Side-chain substitutions in a nanobody directed at a PRC-barrel domain-containing protein

A surface that mixes hydrophobic side chains with charged ones asks two things of a binder: it must cover the nonpolar groups closely, and it must offer hydrogen bonds to the polar groups from which it displaces water. The site considered here, on a PRC-barrel domain-containing protein, was such a surface, built mostly from helices and loops. Every complex of target and binder was a computed model, and every binding outcome was predicted from those models rather than measured.

Target sequence: MGVVEETQVVKNTTFLPATEIKGSRVVNVKEENLGKIEEIMIDLERGRVAYAVLSFGGLLGIGNKKFAIPWESLERNRDDYILRVDKSVLEKSEGFEKEEWSLNRDELANVYKRFGIQPYWK

Starting nanobody (VHH) sequence: QLQLVESGGGLVQAGGSLRLSCTASGSTFTMGWFRQGPGKEREFVAVINGYSGSTYYVDSVKGRFTISRDNAKNTLYLQMNSLKSEDTAVYYCAAQQVLSVSGLDYWGKGTRVTVSS

Computed backbone of the complex, before any changes:
């Protein structure tokens, strides 16, 4: 008699609490740690997650870099999220300050464009 | 400093095709094409992510243009089919090596495409 592993149940779950997504580890395809999902930004008009705020580097969240990541760029894998980028790209990038992570529609369109993803509202 | 060199522009009759190339001197995160028509501001055409392969096109070229890249050669392509006179422009290759809030950091000198009716 086979026993269903907890990891398979989580992997195939259609819905998750927002509190389980926030704080999740983000890795790349080489399994290098890219940081964590610090915040999930919800498009209230369209009822979906628009982008995540990735917290990369820093000590205790101080001095770390923030990146806006289109939701479509994150793939859930077990307890982690995968972002297809080399760690060195993020290390060399400036990121943005905490107060800048609330984007307007034009700024978000630019984020989507930089990741090569068509904005979902167009 | 990253250098981008475009080629493949020329004169073509409406309905025809052209393929543009852009060779980068190093690896990039995202590469794309922009264009500037006569008397117009530079406008976005298409972009491709070098890691995910994801693409995004301006509406006016969807279904007619295809962006692609060969990462081994650091070369970006734009296949342009069913060309219209409105596609007449200087086409610029652009790239980011890293994520930048200010946008694309590197630009080629451009290659001219003229579509005759």
């Amino acid at each position: 008699m086979g026993v269903v592993e907890e990891t398979q149940v989580v992997k195939n779950t259609t819905f998750l609490p927002a509190t389980e997504i926030k704080g999740s580890r983000v890795v790349n395809v080489k399994e290098e740690n890219l940081g964590k999902i610090e915040e999930i930004m919800i498009d209230l008009e369209r009822g979906r997650v628009a982008y995540a705020v990735l917290s990369f580097g820093g000590l205790l969240g101080i001095g770390n870099k923030k990146f806006a990541i289109p939701w479509e760029s994150l793939e859930r894998n077990r307890d982690d999220y995968i972002l297809r980028v080399d760690k060195s790209v993020l290390e060399k990038s400036e990121g943005f300050e905490k107060e800048e992570w609330s984007l307007n529609r034009d700024e978000l369109a630019n984020v989507y464009k930089r990741f090569g993803i068509q904005p979902y509202w167009k | 400093q990253l250098q981008l060199v475009e080629s493949g522009g020329g004169l073509v009759q409406a309905g025809g095709s052209l393929r543009l190339s852009c060779t980068a001197s190093g690896s990039t995160f995202t590469m794309g094409w922009f264009r500037q028509g006569p008397g117009k501001e530079r406008e976005f055409v298409a972009v491709i992510n070098g890691y995910s392969g994801s693409t995004y096109y301006v509406d006016s070229v969807k279904g007619r243009f295809t962006i692609s890249r060969d990462n081994a050669k650091n070369t970006l392509y734009l296949q342009m089919n069913s060309l219209k006179s409105e596609d007449t422009a200087v086409y610029y290759c652009a790239a980011q090596q890293v994520l930048s809030v200010s946008g694309l950091d590197y630009w080629g000198k451009g290659t001219r495409v003229t579509v005759s009716s």

Residues were numbered sequentially along each chain, without an antibody numbering scheme. All mutations were in the binder, and each mutant was compared with its parent, the best design up to that point.

The first mutant carried F29→I, at a residue whose ring lay against target V85, V89 and F115. In terms of predicted binding, this was a large step backward from the parent. The mutant could not be placed reliably on the target. Isoleucine is hydrophobic but shorter and branched, and probably could not span the patch as the flat ring had.

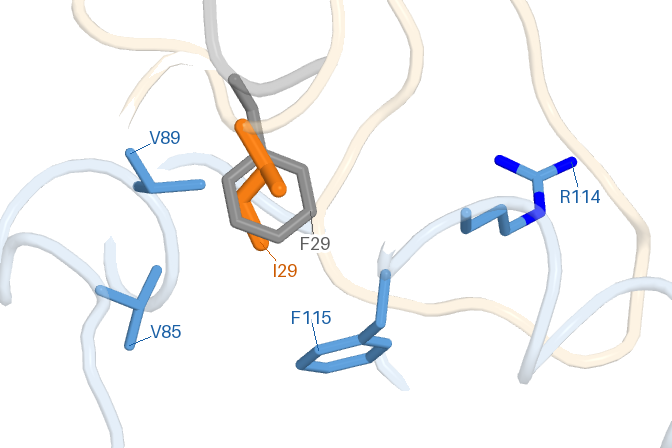
Binder F29→I, with the old side chain in gray, the new one in orange, and target V85, V89, R114 and F115 in blue. In every panel, a dashed line is a polar contact in that particular model; a bond that most other predictions lack is treated as absent in the text.

In Y56→L + V101→W, the tyrosine had covered target K113 and the loop from G116 to P119, while the valine had only grazed target G95 and R114. Upon these mutations, the complex was predicted to form far less readily. No dependable structure emerged. Loss of the broad ring, the bulk of tryptophan, or both could have been responsible.

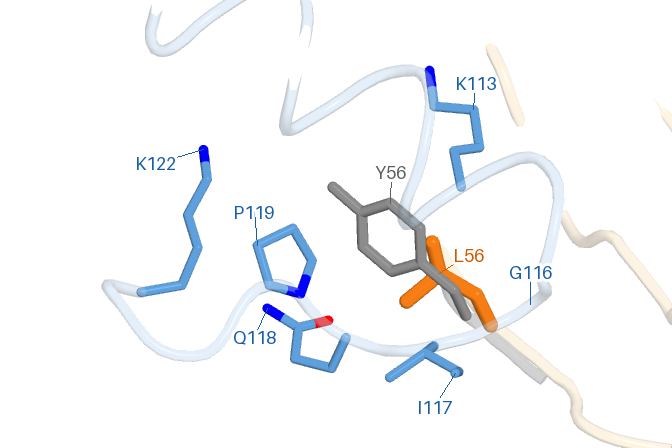
Binder Y56→L beside target K113, G116, I117, Q118, P119 and K122.

T30→W + Y51→H + V98→N altered a threonine hydrogen-bonded to the backbone of target R114, a tyrosine that lay on target R84, V85, D86 and V89 and hydrogen-bonded to D86, and a valine touching target K92 and S93. On this prediction, the combination would make binding much weaker. The binding mode was left uncertain. Crowding by tryptophan near the target backbone was plausible, but could not be separated from the other changes.

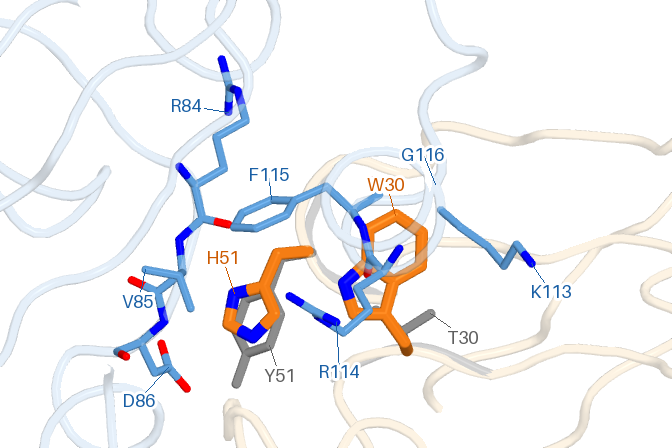
Binder Y51→H and T30→W, overlaid on the parent's pose, with target R84 to D86 and K113 to G116.

S100→W replaced a serine that made only glancing contact with target R114. With the tryptophan present, the binder's hold was expected to loosen greatly. The model gave no trustworthy arrangement of the chains. Since the serine had little contact to lose, a lack of room for the indole ring seemed the likelier cause.

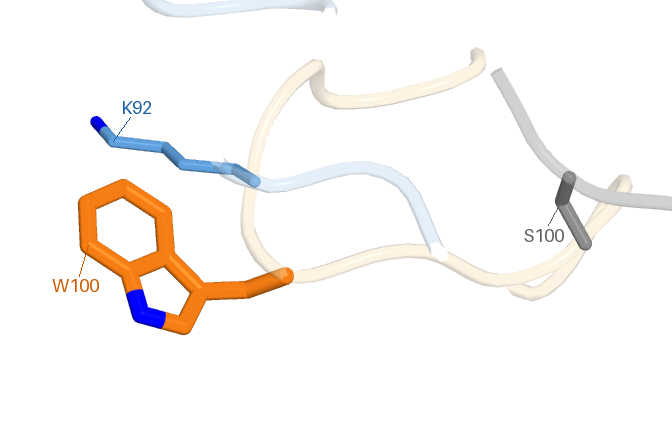
Binder S100→W, overlaid on the parent's pose, near target K92.

N49→G removed a side chain that rested on target F115 and hydrogen-bonded to its backbone. For modelled binding, this was a major setback, and no well-defined complex was obtained. Glycine could supply neither interaction, and its flexibility may also have unsettled the loop carrying binder Y51.

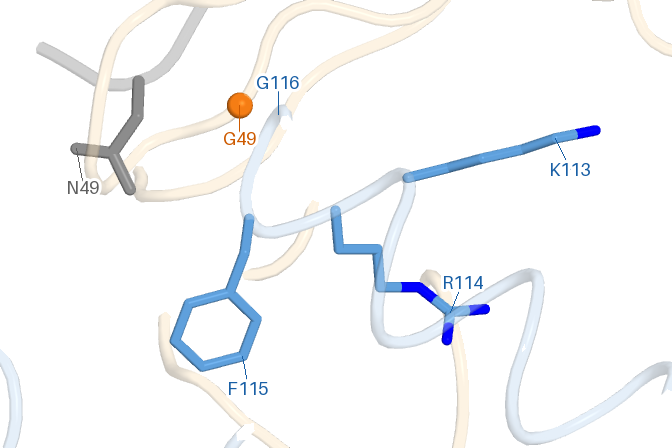
Binder N49→G with target K113, R114, F115 and G116.

V98→T exchanged a methyl group for a hydroxyl on the residue lying against target K92 and S93. Upon this mutation, the complex was predicted to form more readily, and the mutant became the parent. Threonine kept both contacts. Elsewhere, binder F29 reached target R114, binder Q96 hydrogen-bonded to that arginine, and binder L99 met target L90, although binder Y51 lost its bond to target D86 and binder Y56 left target K113. A polar group of the same shape probably suited these polar neighbours better.

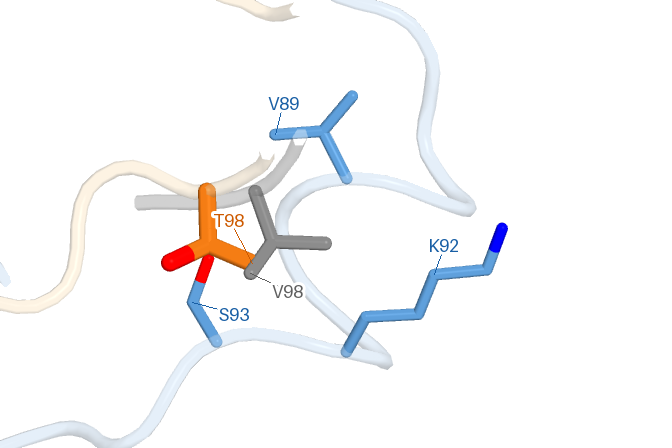
Binder V98→T with target V89, K92 and S93.

T30→S trimmed a methyl group from a residue that now both touched target R114 and hydrogen-bonded to its backbone. On this prediction, the mutation would make binding stronger, and it was carried forward. Serine still lay against the arginine, but without the hydrogen bond in this model. The contacts therefore did not explain the gain, though a smaller residue may have fitted more easily.

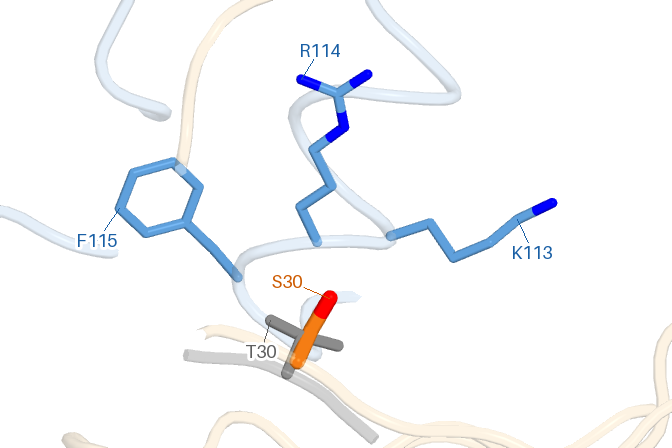
Binder T30→S with target K113, R114 and F115.

The next mutant was F29→L + L99→I + V101→G. The phenylalanine had covered target V85, V89, R114 and F115. The leucine had sat among target F67, V89, L90, S93 and F115, with its backbone bonded to target S93 and R114. The valine had touched target L103 and E107, its backbone also bonded to target R114. With all three mutations present, the binder's hold was expected to loosen sharply, and no reliable placement was found. The result resembled that of F29→I, consistent with a need for the ring, although the other mutations could have contributed.

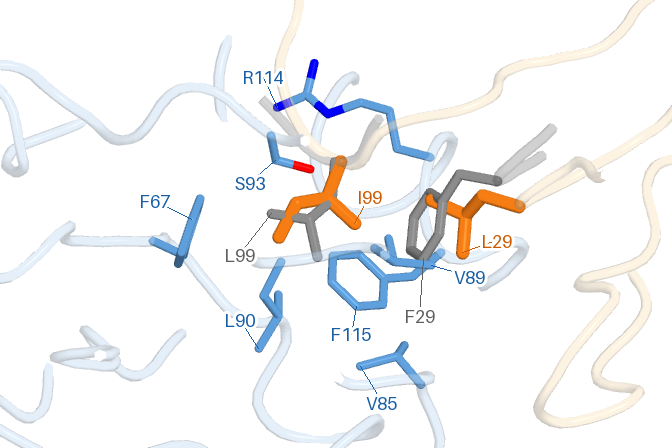
Binder L99→I and F29→L among target F67, V85, V89, L90, S93, R114 and F115.

In Y51→W + S100→G, the tyrosine had lain on target R84, V85, D86 and V89. The serine had touched target E94, hydrogen-bonded to its backbone, and used its own backbone to bond to target R114. In terms of predicted binding, the pair fell far behind the parent. Tryptophan kept the tyrosine's contacts except target R84, and glycine kept only the backbone bond. A poor fit of the larger ring may have mattered, but neither mutation was tested alone.

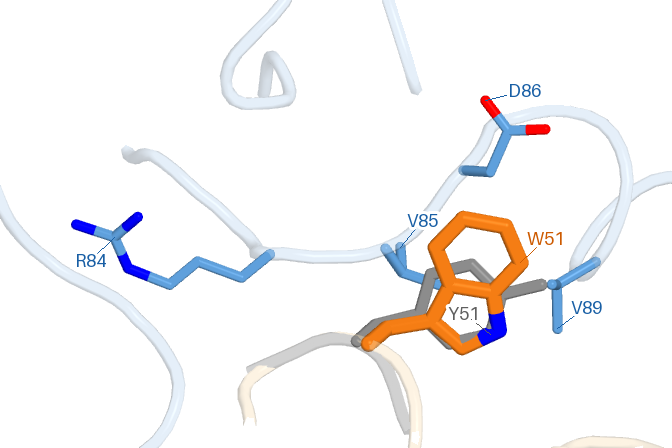
Binder Y51→W with target R84, V85, D86 and V89.

L99→I + L104→F changed the leucine seated among target F67, V89, L90, S93 and F115, together with one that had no persistent target contact. Upon these mutations, the modelled complex formed more readily, and both were retained. Isoleucine touched target F67 and F115 and kept the backbone bond to S93, while the new phenylalanine lay on target R114. Binder Y51 regained its bond to target D86, and binder V101 engaged target N110 and V111. Binder Q96 lost its bond to target R114, and binder S100 left target E94. An aromatic ring can pair favorably with arginine, but the gain could equally have come from a repositioned loop.

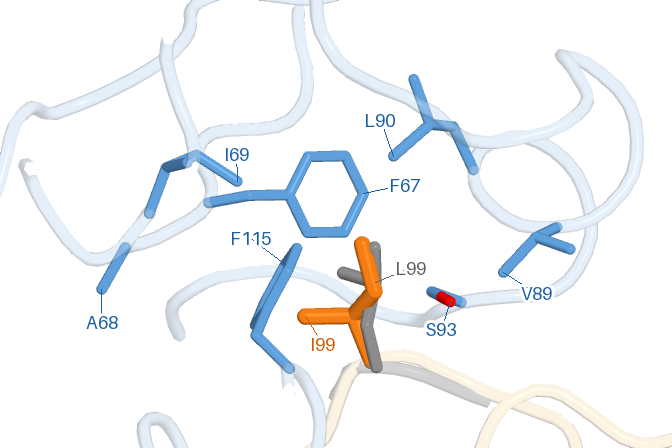
Binder L99→I among target F67, A68, I69, V89, L90, S93 and F115.

V101→P replaced a valine that touched target E107 and V111 and bonded through its backbone to target N110. On this prediction, binding would be essentially no different, and the parent was kept. Proline only brushed target E94 and R114. Binder F29 and S30 lost contact with target R114, and binder N49 moved its hydrogen bond from the backbone of target R114 to that of F115. Binder I99 gained contact with target L90 and a backbone bond to R114, so gains and losses may have cancelled.

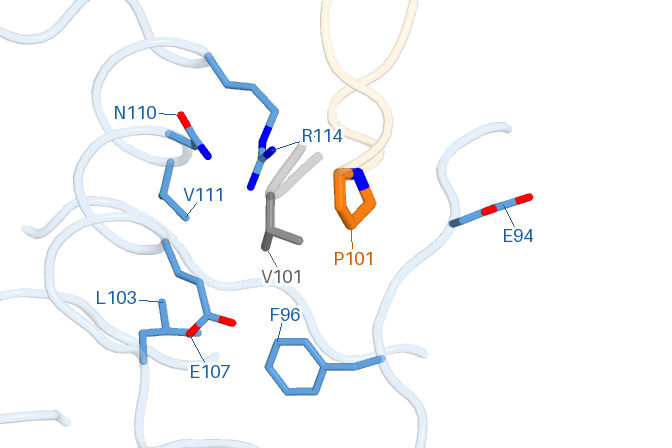
Binder V101→P with target E94, F96, L103, E107, N110, V111 and R114.

Y51→G deleted the ring that covered target V85, D86 and V89, along with its hydrogen bond to D86. With glycine in its place, the binder's hold was expected to loosen. Only a marginal contact with target R84 remained, suggesting that the tyrosine had usefully covered this edge of the hydrophobic patch.

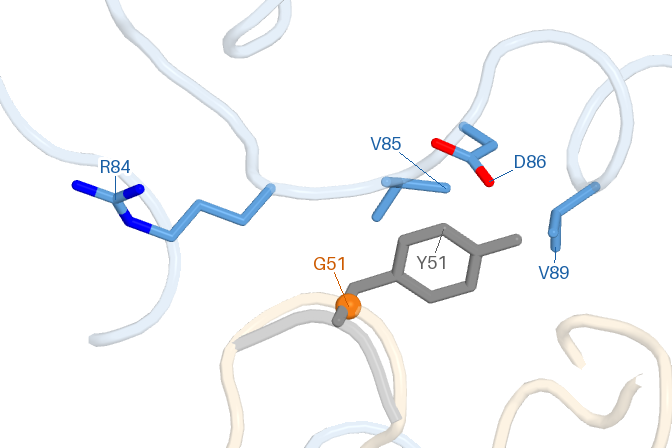
Binder Y51→G with target R84, V85, D86 and V89.

S54→A removed the hydroxyl of a serine resting on target G116. In terms of computed binding, this was neither a gain nor a loss, and serine was kept. Alanine made the same contact, implying that the hydroxyl contributed little in this parent.

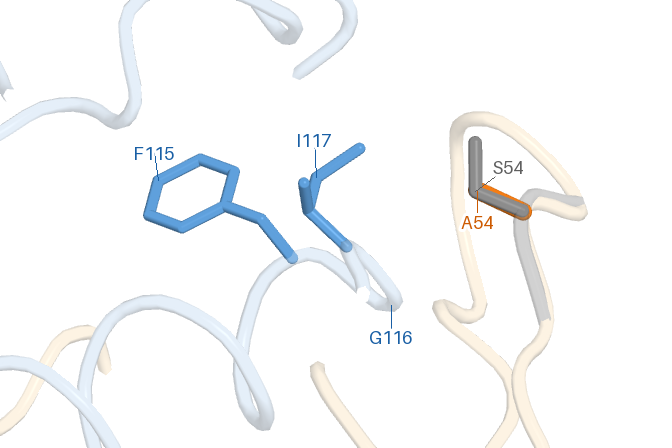
Binder S54→A with target F115, G116 and I117.

S30→E + S52→E put acidic side chains in place of serines that touched target R114 and R84, respectively. Upon these mutations, the complex was predicted to form much less readily, and its geometry could not be established. Although opposite charges attract, glutamate is longer than serine and costly to strip of water. One or both positions may have lacked the room for a salt bridge.

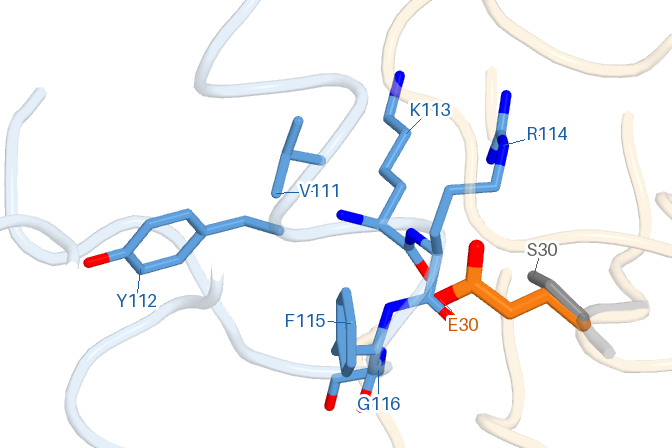
Binder S30→E, overlaid on the parent's pose, with target V111 to G116.

S54→M introduced a long, flexible side chain where serine met target G116. On this prediction, binding would be about the same, so the parent stood. Methionine touched both target G116 and I117, and binder V101 picked up target F96. The added contacts brought no evident benefit, perhaps because binder position 54 lay at a tolerant edge of the interface.

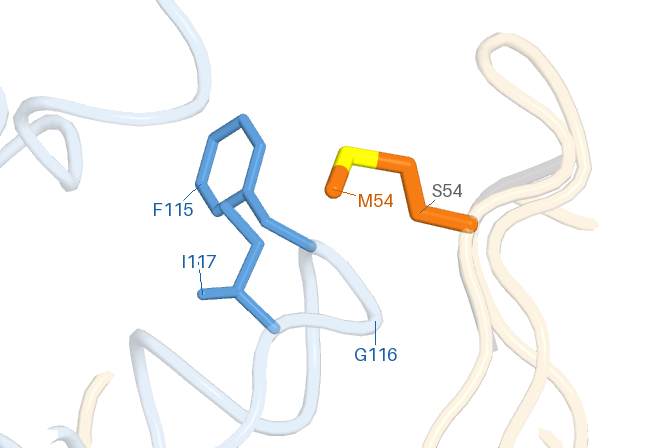
Binder S54→M with target F115, G116 and I117.

G50→W + Q96→V + S100→G changed a glycine with no lasting target contact, a glutamine lying against target R114, and a serine that skimmed target N110, V111 and R114. With these mutations present, the binder's hold was expected to tighten, and the mutant became the parent. Contacts at the three positions were unchanged, with tryptophan still making no steady contact. However, binder T98 now hydrogen-bonded to target R114 through both side chain and backbone, and binder S54 bonded to the backbone of target G116, while binder F104 left the arginine. The benefit was probably indirect, through loop conformation, and could not be assigned to any one mutation.

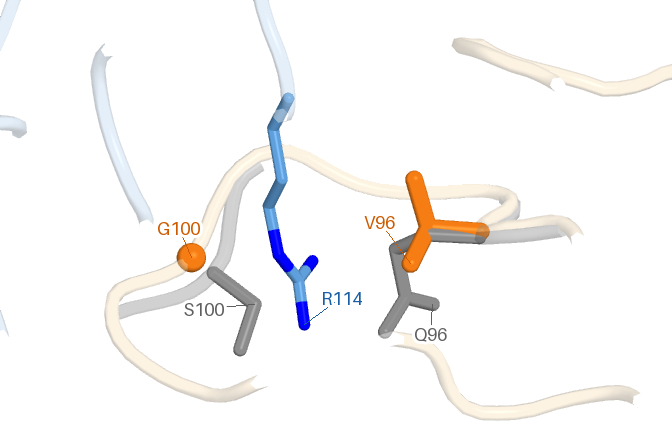
Binder S100→G and Q96→V with target R114.

T98→Y enlarged the threonine that touched target K92 and S93 and had just acquired those bonds to target R114. In terms of predicted binding, this was a step backward. Tyrosine kept the packing but lost the bonds. Binder F29, S30 and N49 also lost interactions with the arginine, although N49 bonded to the backbone of target F115 and binder I99 reached target V89. The ring probably held its hydroxyl too far out to substitute for that of threonine.

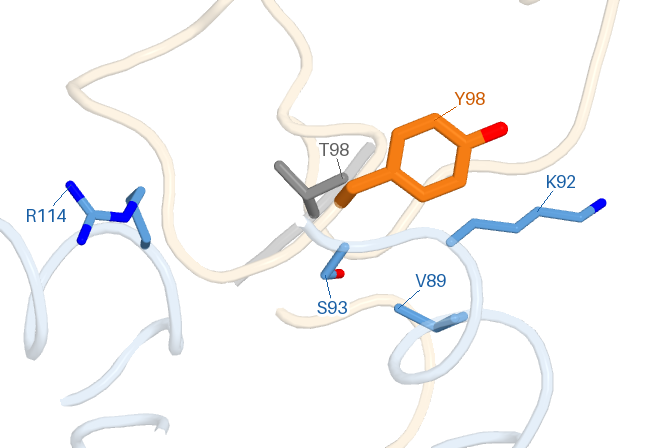
Binder T98→Y with target V89, K92, S93 and R114.

T98→Q + I99→D changed the same threonine and the adjacent isoleucine, which lay on target L90 and F115 with its backbone bonded to S93. Upon these mutations, the complex was predicted to form far less readily, and no credible binding mode remained. Placing a carboxylate among hydrophobic residues was a likely cause, though loss of the threonine may have added to it.

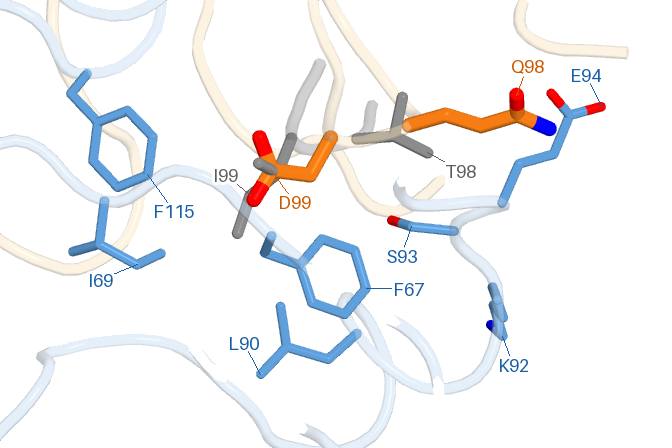
Binder I99→D and T98→Q among target F67, I69, L90, K92, S93, E94 and F115.

Y56→F removed the hydroxyl from the ring lying on target K113, I117, Q118 and P119. On this prediction, the mutation would make no appreciable difference to binding, and tyrosine was kept. Phenylalanine preserved all of those contacts, although binder S54 lost its bond to the backbone of target G116. The ring thus appeared to matter more than its hydroxyl.

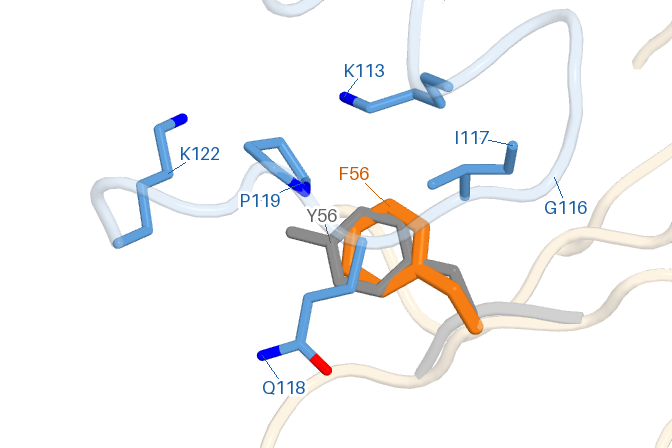
Binder Y56→F beside target K113, G116, I117, Q118, P119 and K122.

The best design overall carried T30→S + G50→W + Q96→V + V98→T + L99→I + S100→G + L104→F. It was predicted to bind far better than the starting nanobody, and its interface was modelled with confidence.

Final sequence: QLQLVESGGGLVQAGGSLRLSCTASGSTFSMGWFRQGPGKEREFVAVINWYSGSTYYVDSVKGRFTISRDNAKNTLYLQMNSLKSEDTAVYYCAAVQTIGVSGFDYWGKGTRVTVSS

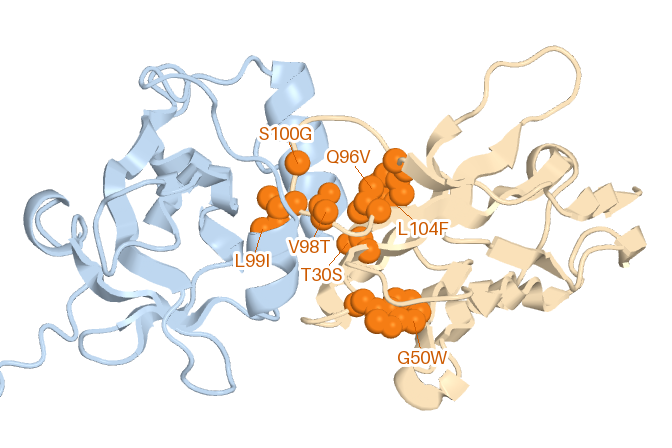
The whole final complex, with the target in pale blue, the binder in pale orange, and side chains that differ from the start as orange spheres.

Taken together, the predictions favored a binder that covered the hydrophobic patch around target F115 and surrounded target R114 with polar partners. The patch was served by phenylalanine at binder position 29, isoleucine or leucine at 99, and tyrosine at 51, which also bonded to target D86. Tyrosine or phenylalanine at binder position 56 covered the adjoining target loop. Around the arginine, the models favored serine at binder position 30, asparagine at 49 and threonine at 98. All three hydrogen-bonded to it in the final complex, as did binder S102 and G103, and binder D105 added a salt bridge, although these last three were never varied.

Binder position 54 tolerated alanine or methionine, and 101 tolerated proline, without predicted gain. Binder W50, V96, I99, G100 and F104 were favored only as parts of combinations. The predictions argued against removing the rings at binder positions 29 and 51 or the side chain at 49, and against large aromatic residues at 98 and 100. With less certainty, because the mutations came in groups, they also disfavored tryptophan at binder positions 30, 51 and 101, leucine at 56, and acidic residues at 30, 52 and 99, even where a target arginine lay close by.